Researcher: The target is the CdiI immunity protein domain-containing protein from Thiodiazotropha.

Target sequence: MRMNKEALNYFFKGYFHQDWFAEYGIFENAVRDFCDNESESRVTSVKIAIDELIAHGDVTEQMIYEFGGYVKPSALDFTPEEWLTKVVEIMGE

Starting minibinder sequence: DFLRVLRAAREYERAKRRVLRVESELREAEAEARRSGSARRRVRELRRRLQELKVEASSAFQEAYGPENEPYRDEIYEIFGDDAARRAPQ

Structure prediction before any mutation:
């Protein structure tokens, strides 16, 4: 129940901001940049927060936007849950 | 409400300028690090600073151009002219 909103805001606002597509091109590059340039503690906290969001269920594109993400999974041919699952997979690489 | 949104758009413009300034400083520091190997700490500090500023700009963008502010969007755009305000999420 108690989601780490700060972790989600940091990740989405910082790496999926309004110009993320111009900066990264594909979402995998944004996720990899996050993992490459943030502390292990930060990466772990965000991964856990995303896992909790997925586990809660009923994830929507509006929720991603409200956490600060200017990304639309359906535009990438994902459901929100599929996309977040892929994001977490990349963080585990 | 319009005045609140106008202030948010002004803050977004300020945040964008800070991002651009630090991006320029980072490019210079990276070039220096390649030439001499110095400035690696400054590159790391600037990257951290840049990320903080991007979070601030993203927050200001959402405050100014979020869907709840759609009634004011055309007026704010006429004042600041930011093409990002009209782009759909990717």
């Amino acid at each position: 129940m108690r989601m780490n909103k700060e972790a989600l805001n940091y990740f989405f606002k910082g790496y999926f901001h309004q110009d993320w597509f111009a900066e990264y091109g594909i979402f995998e590059n944004a996720v990899r940049d996050f993992c490459d340039n943030e502390s292990e503690s930060r990466v772990t906290s965000v991964k856990i927060a995303i896992d909790e969001l997925i586990a809660h269920g009923d994830v929507t594109e509006q929720m991603i936007y409200e956490f600060g993400g200017y990304v639309k999974p359906s535009a990438l041919d994902f459901t929100p849950e599929e996309w977040l699952t892929k994001v977490v997979e990349i963080m585990g690489e | 409400d319009f005045l609140r949104v106008l202030r948010a758009a002004r803050e977004y413009e300020r945040a964008k300028r800070r991002v651009l300034r630090v991006e320029s400083e980072l490019r210079e520091a990276e070039a220096e690090a390649r030439r001499s190997g110095s400035a690696r700490r400054r590159v790391r500090e600037l990257r951290r600073r840049l990320q903080e500023l991007k979070v601030e700009a993203s927050s200001a963008f959402q405050e100014a151009y979020g869907p709840e502010n759609e009634p004011y969007r055309d007026e704010i755009y006429e004042i600041f002219g930011d093409d990002a305000a009209r782009r759909a999420p990717q």

Modeller: All structures and binding effects discussed here are computed predictions rather than measurements.

Researcher: Binder Val55 rests against the target's Tyr10 and Lys13, Gln62 hydrogen-bonds to the backbone of target Tyr65 and touches Gly68, and Ala88 grazes target Tyr70. What does Val55Ile + Gln62Glu + Ala88Leu do to the modelled strength of the complex?

Modeller: It is predicted to weaken it greatly, leaving no reliable binding arrangement. Glutamate cannot normally donate a hydrogen bond as glutamine does, which may matter, but the substitutions can't be judged separately.

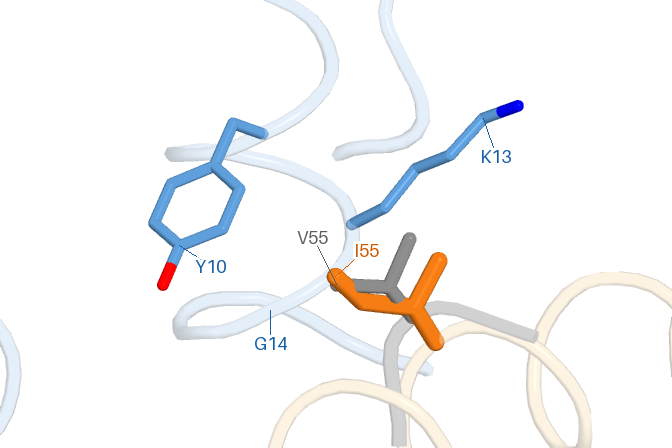
Val55Ile near target Tyr10, Lys13 and Gly14, with the old side chain gray, the new one orange and target residues blue. Only one of the repeated predictions is pictured each time, with dashes for its possible hydrogen bonds; the text counts only contacts that most of the models share.

Researcher: Binder Gln51 lies against target Tyr15 and hydrogen-bonds to the Gly14 backbone, while Phe61 contacts target Gln18 and Tyr70. Like Val55, both are on the second helix. Is predicted binding gained or reduced with Gln51Pro + Val55Ser + Phe61Val?

Modeller: Sharply reduced, with no trustworthy placement on the target. Proline tends to disrupt helices, and the other substitutions remove nonpolar surface, so any of them could contribute.

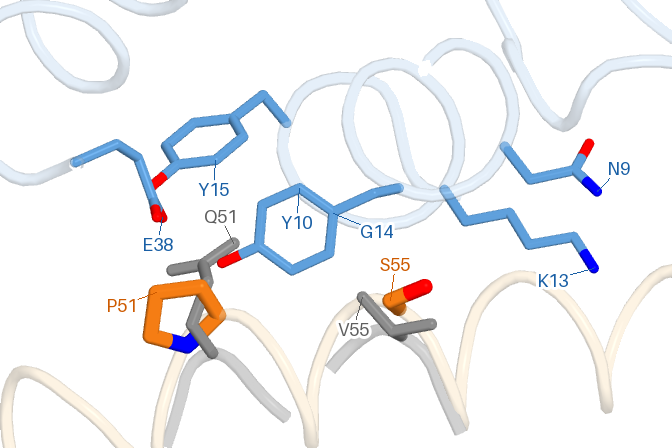
Gln51Pro and Val55Ser, overlaid on the parent's pose, near target Tyr10, Lys13, Gly14 and Tyr15.

Researcher: Pro89, in the binder's tail, sits against target Tyr70. Say we engineer in Pro89Ala. Gain, loss, or no real change?

Modeller: A large predicted loss. Alanine makes no lasting contact. Binder Gln62 now touches Tyr70, while Val55 loses target Tyr10. Proline probably supplies both a ring to lay against tyrosine and stiffness that holds the tail in place.

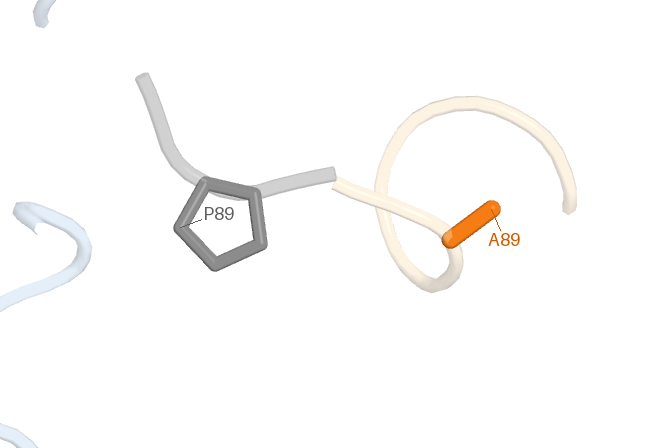
Pro89Ala, with the parent binder overlaid on the variant's pose.

Researcher: Binder Arg47 brushes target Asn37, and the binder's Tyr65 brushes the target's own Tyr65. Gln51 and Gln62 bond to the target backbone at Gly14 and Tyr65. Does Arg47Asn + Gln51His + Gln62Ser + Tyr65Leu strengthen binding?

Modeller: No, binding is expected to get much weaker, and the complex has no dependable geometry. So much of the second helix's face changes that I can't single out a cause.

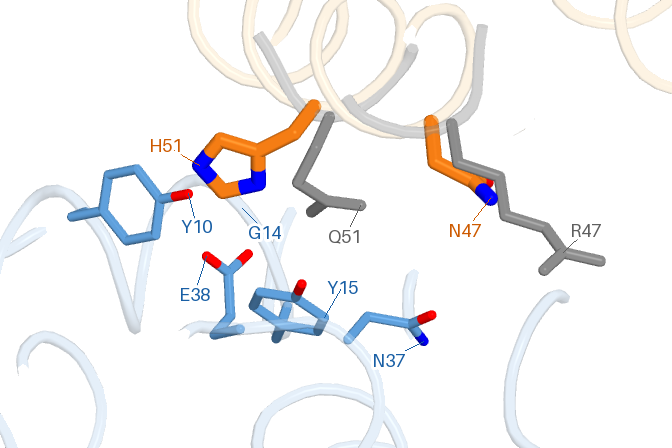
Gln51His and Arg47Asn near target Tyr10, Gly14, Tyr15, Asn37 and Glu38.

Researcher: Arg14, on the binder's first helix, has no persistent contact with the target. Would swapping in Arg14Glu be an upgrade?

Modeller: Yes, a predicted upgrade, and this variant becomes the parent. Glutamate makes no lasting contact either, so the interface doesn't explain it. Less positive charge might suit an arginine-rich helix or this acidic target.

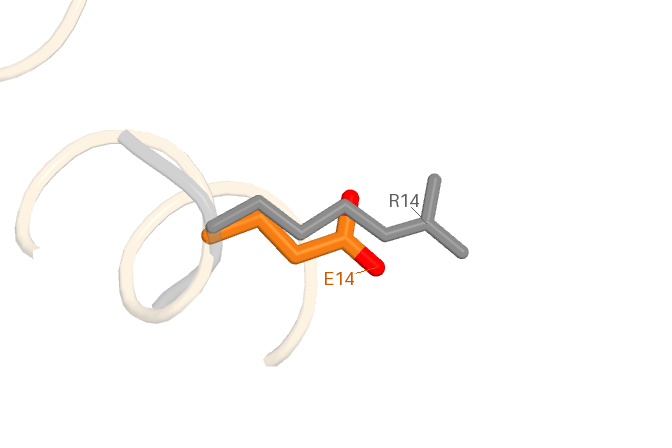
Arg14Glu on the binder.

Researcher: In this parent, Gln51 touches target Tyr15, Ala57 skims Gln18, Gln62 contacts Gly68 and bonds to the Tyr65 backbone, and binder Tyr65 grazes that same tyrosine. Statement: Gln51Val + Ala57Ser + Gln62Leu + Tyr65Val would impair recognition. True?

Modeller: Not true; recognition is predicted to improve, and all four carry forward. Val51 meets target Tyr10 as well as Tyr15, Ser57 hydrogen-bonds to Gln18, Leu62 lies against Tyr65 and Gly68, and Val65 stays marginal. Binder Lys16 and Arg86 gain salt bridges to target Asp19, while Ser58 loses its bond to the Lys13 backbone and Pro67 leaves target Tyr65. Nonpolar side chains plausibly suit these tyrosines, but the credit belongs to the set.

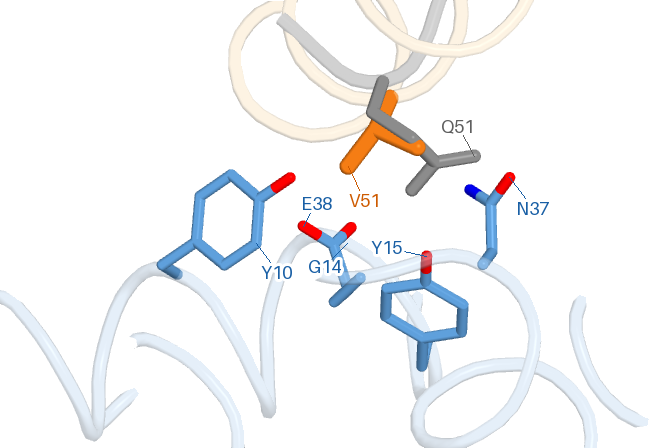
Gln51Val near target Tyr10, Gly14, Tyr15, Asn37 and Glu38.

Researcher: Binder Leu62 now covers target Tyr65 and Gly68. What does the reversal, Leu62Gln, do to the complex?

Modeller: It weakens it in the prediction. Glutamine recovers the bond to the Tyr65 backbone and touches target Tyr70, but gives up leucine's packing. Binder Arg86 also loses Asp19 and its backbone bond to Tyr70. Nonpolar coverage seems worth more here than a hydrogen bond that water can also supply.

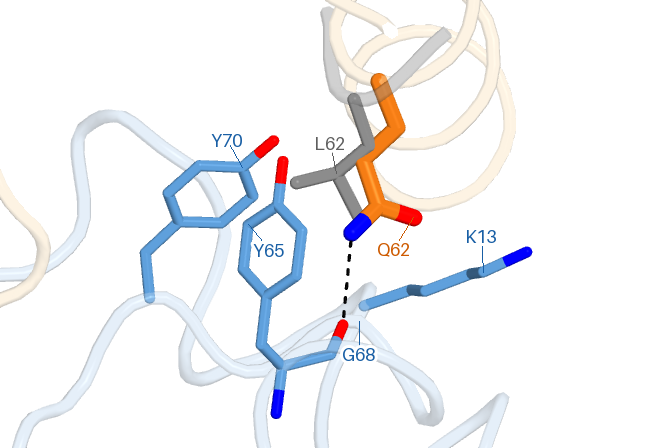
Leu62Gln near target Lys13, Tyr65, Gly68 and Tyr70.

Researcher: Binder Lys54 runs along target His17 and forms a salt bridge with target Glu23. Is binding gained or reduced with Lys54Tyr?

Modeller: Predicted binding is heavily reduced, and no credible docking remains. Tyrosine cannot make the salt bridge, and its rigid ring may fit poorly where a flexible chain lay.

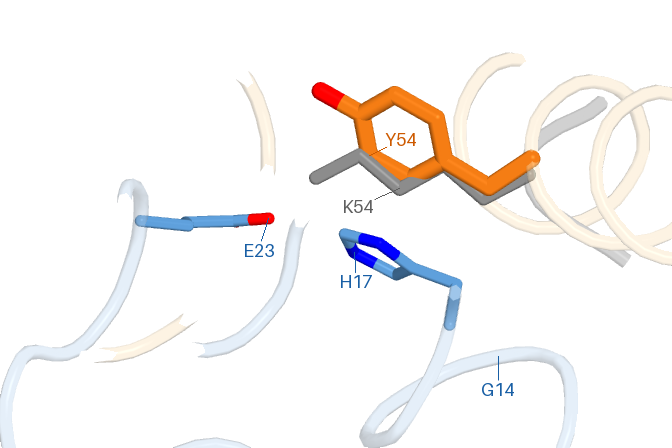
Lys54Tyr, overlaid on the parent's pose, near target Gly14, His17 and Glu23.

Researcher: Binder Val51 nestles against target Tyr10 and Tyr15. Say we put in Val51Ala. Gain, loss, or no real change?

Modeller: A computed loss. Alanine only grazes Tyr10. Binder Lys54 also leaves His17, and Arg86 loses its packing on Asp19 and its bond to Tyr70. A methyl group is probably too small to span both rings.

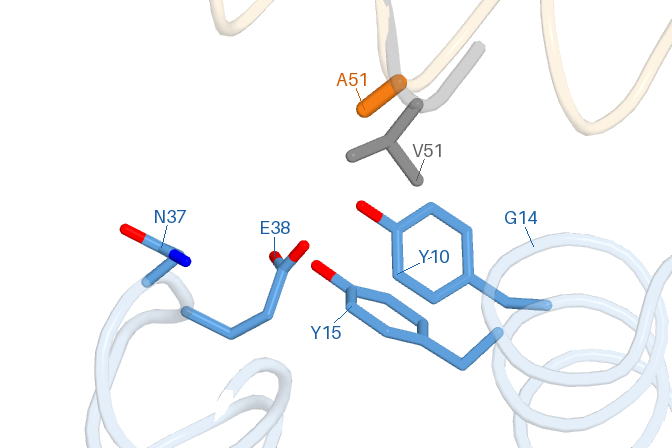
Val51Ala near target Tyr10, Gly14, Tyr15, Asn37 and Glu38.

Researcher: Binder Arg40 on the second helix and Gly66 just beyond it make no lasting target contact, and Ala88 skims target Tyr70. Does Arg40Glu + Gly66Ser + Ala88Glu strengthen binding?

Modeller: Yes, it is predicted to, giving us a new parent. Glu40 and Ser66 remain off the target, and Glu88 only brushes Tyr70, so contacts offer no explanation. The charge shifts negative again, but that effect isn't isolated.

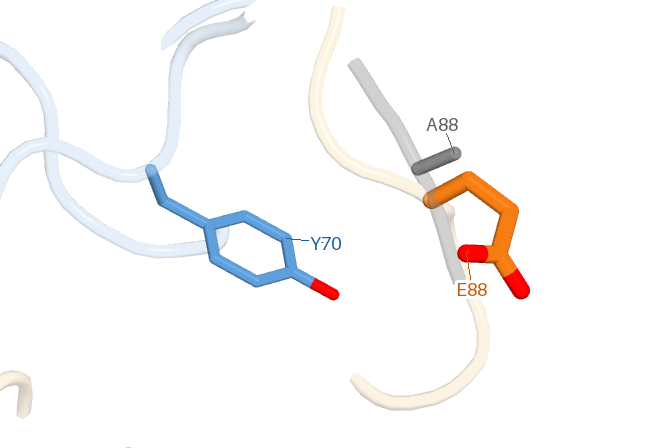
Ala88Glu near target Tyr70.

Researcher: Lys16, on the binder's first helix, pairs with target Asp19. Would Lys16Arg be an upgrade?

Modeller: No, more of a wash in the prediction, so lysine stays. Arginine keeps the charge but hardly touches Asp19, which suggests that this particular salt bridge isn't decisive.

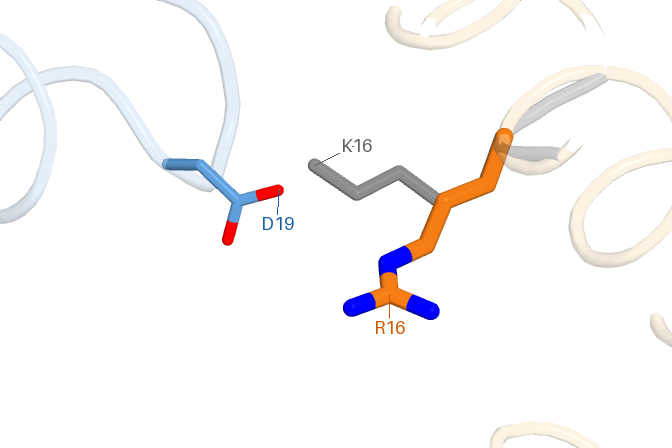
Lys16Arg near target Asp19.

Researcher: Ala85, in the binder's tail, has no regular contact with the target. Statement: Ala85Pro would impair recognition. True?

Modeller: Not true; modelled recognition improves, and proline joins the parent. Its ring settles against target Gln18. It also restricts the backbone, which may lower the cost of ordering the tail on binding.

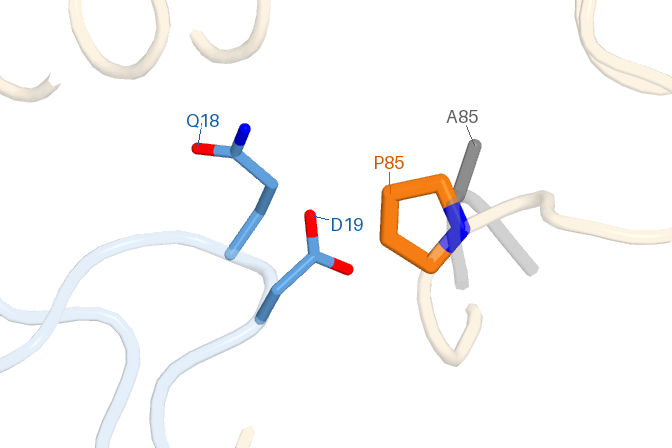
Ala85Pro near target Gln18 and Asp19.

Researcher: Binder Lys54 engages target His17 and Glu23, Ser58 sits against Lys13 and His17, Leu62 covers Tyr65 and Gly68, and Glu88 now has a backbone hydrogen bond with Tyr70. What does Lys54Tyr + Ser58Val + Leu62Glu + Glu88Leu do to the complex?

Modeller: It is expected to weaken it severely, with no convincing bound arrangement. Lys54Tyr did that alone and may be enough here, so we learn little about the others.

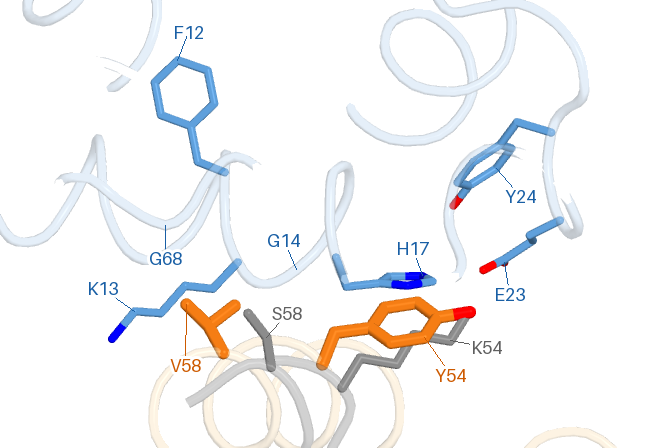
Lys54Tyr and Ser58Val, overlaid on the parent's pose, near target Lys13, Gly14, His17 and Glu23.

Researcher: Binder Tyr12 packs against and hydrogen-bonds to target Gln18, Arg47 touches Asn37, and Lys54 holds His17 and Glu23. Gln90 rests on target Phe21 and pairs backbones with Lys72. Is binding gained or reduced with Tyr12Leu + Arg47His + Lys54Arg + Gln90Leu?

Modeller: Reduced, by the prediction. His47 adds target Tyr15 and a hydrogen bond to Asp33. Arg54 keeps the salt bridge, touches Gly14 and bonds to His17, and Leu90 preserves glutamine's contacts. But Leu12 scarcely reaches Gln18, and Glu88 loses its bond to Tyr70. Those losses may outweigh the additions, though no substitution is isolated.

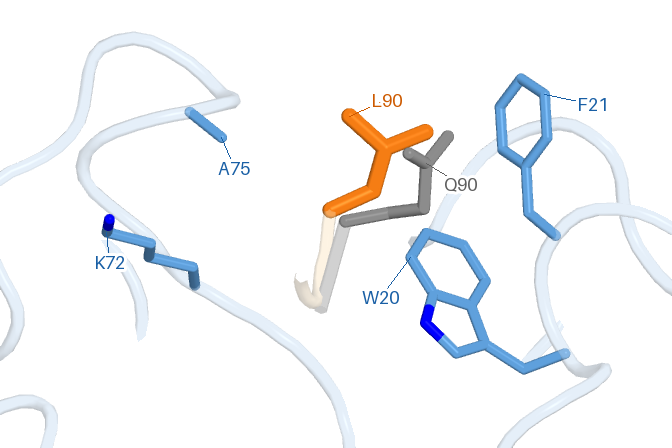
Gln90Leu near target Trp20, Phe21, Lys72 and Ala75.

Researcher: Binder Leu62 still lies against target Tyr65 and Gly68. Say we make Leu62Gln in the present parent. Gain, loss, or no real change?

Modeller: A large predicted loss. Glutamine touches Tyr65 and bonds to its backbone, but Gly68 is uncovered and binder Pro89 loses Tyr65. Leucine is now favored in two backgrounds, each time with tail contacts depending on it, so it may help seat the tail.

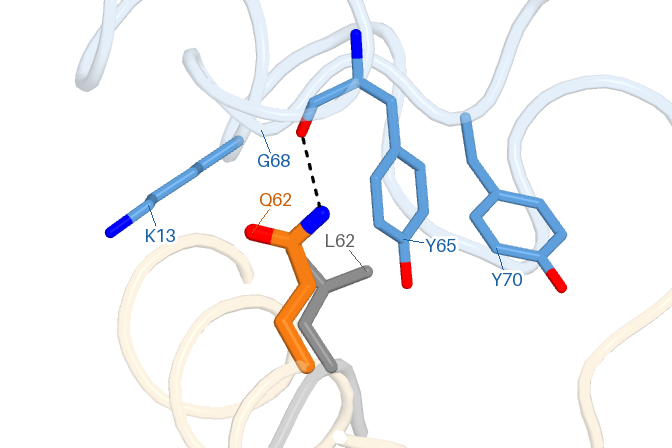
Leu62Gln near target Lys13, Tyr65, Gly68 and Tyr70.

Researcher: Binder Val51 still contacts target Tyr10 and Tyr15. Does Val51Arg strengthen binding?

Modeller: No, computed binding gets far weaker. Arginine keeps both tyrosines, hydrogen-bonds to target Tyr15, Tyr24 and the Gly14 backbone, and forms a salt bridge with Asp33. Yet binder Tyr12 and Pro85 lose their packing on Gln18, and Lys16 loses Asp19. Accommodating the long, charged side chain may shift the binder at the expense of distant contacts.

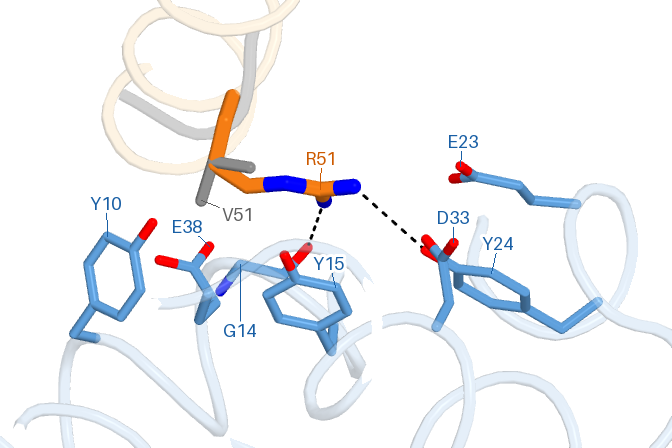
Val51Arg near target Tyr10, Gly14, Tyr15, Tyr24 and Asp33.

Researcher: Which design comes out best overall?

Modeller: The parent carrying Arg14Glu + Arg40Glu + Gln51Val + Ala57Ser + Gln62Leu + Tyr65Val + Gly66Ser + Ala85Pro + Ala88Glu. It is predicted to bind far better than the starting design, with a confidently modelled interface.

Its sequence: DFLRVLRAAREYEEAKRRVLRVESELREAEAEARRSGSAERRVRELRRRLVELKVESSSAFLEAVSPENEPYRDEIYEIFGDDAPRREPQ

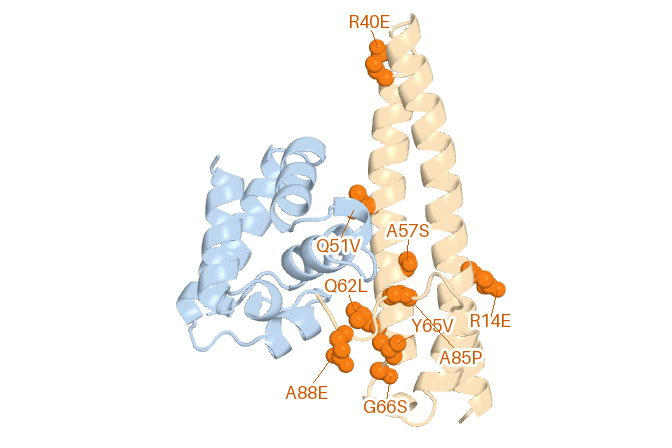
The final complex, with the target pale blue, the binder pale orange and side chains that differ from the start as orange spheres.

Researcher: What does this target want from a binder?

Modeller: The predictions favor a second helix with a compact nonpolar residue at 51 against target Tyr10 and Tyr15, lysine at 54 reaching His17 and Glu23, and leucine at 62 over Tyr65 and Gly68. Binder Val55, Ser58 and Ser59 meet target Lys13, while Tyr12, Ser57 and Phe61 gather around Gln18, although none of these is tested alone.

They also favor a stiff tail, with Pro85 against target Gln18 and Pro89 against Tyr65, Tyr70 and Val71. Between those prolines, the binder's backbone hydrogen-bonds with Tyr70. Away from the interface, glutamate is preferred to arginine at 14, for uncertain reasons.

The predictions argue against alanine or arginine at 51, tyrosine at 54, glutamine at 62 and alanine at 89. They give no reward for extra polar contacts that come at the cost of packing elsewhere.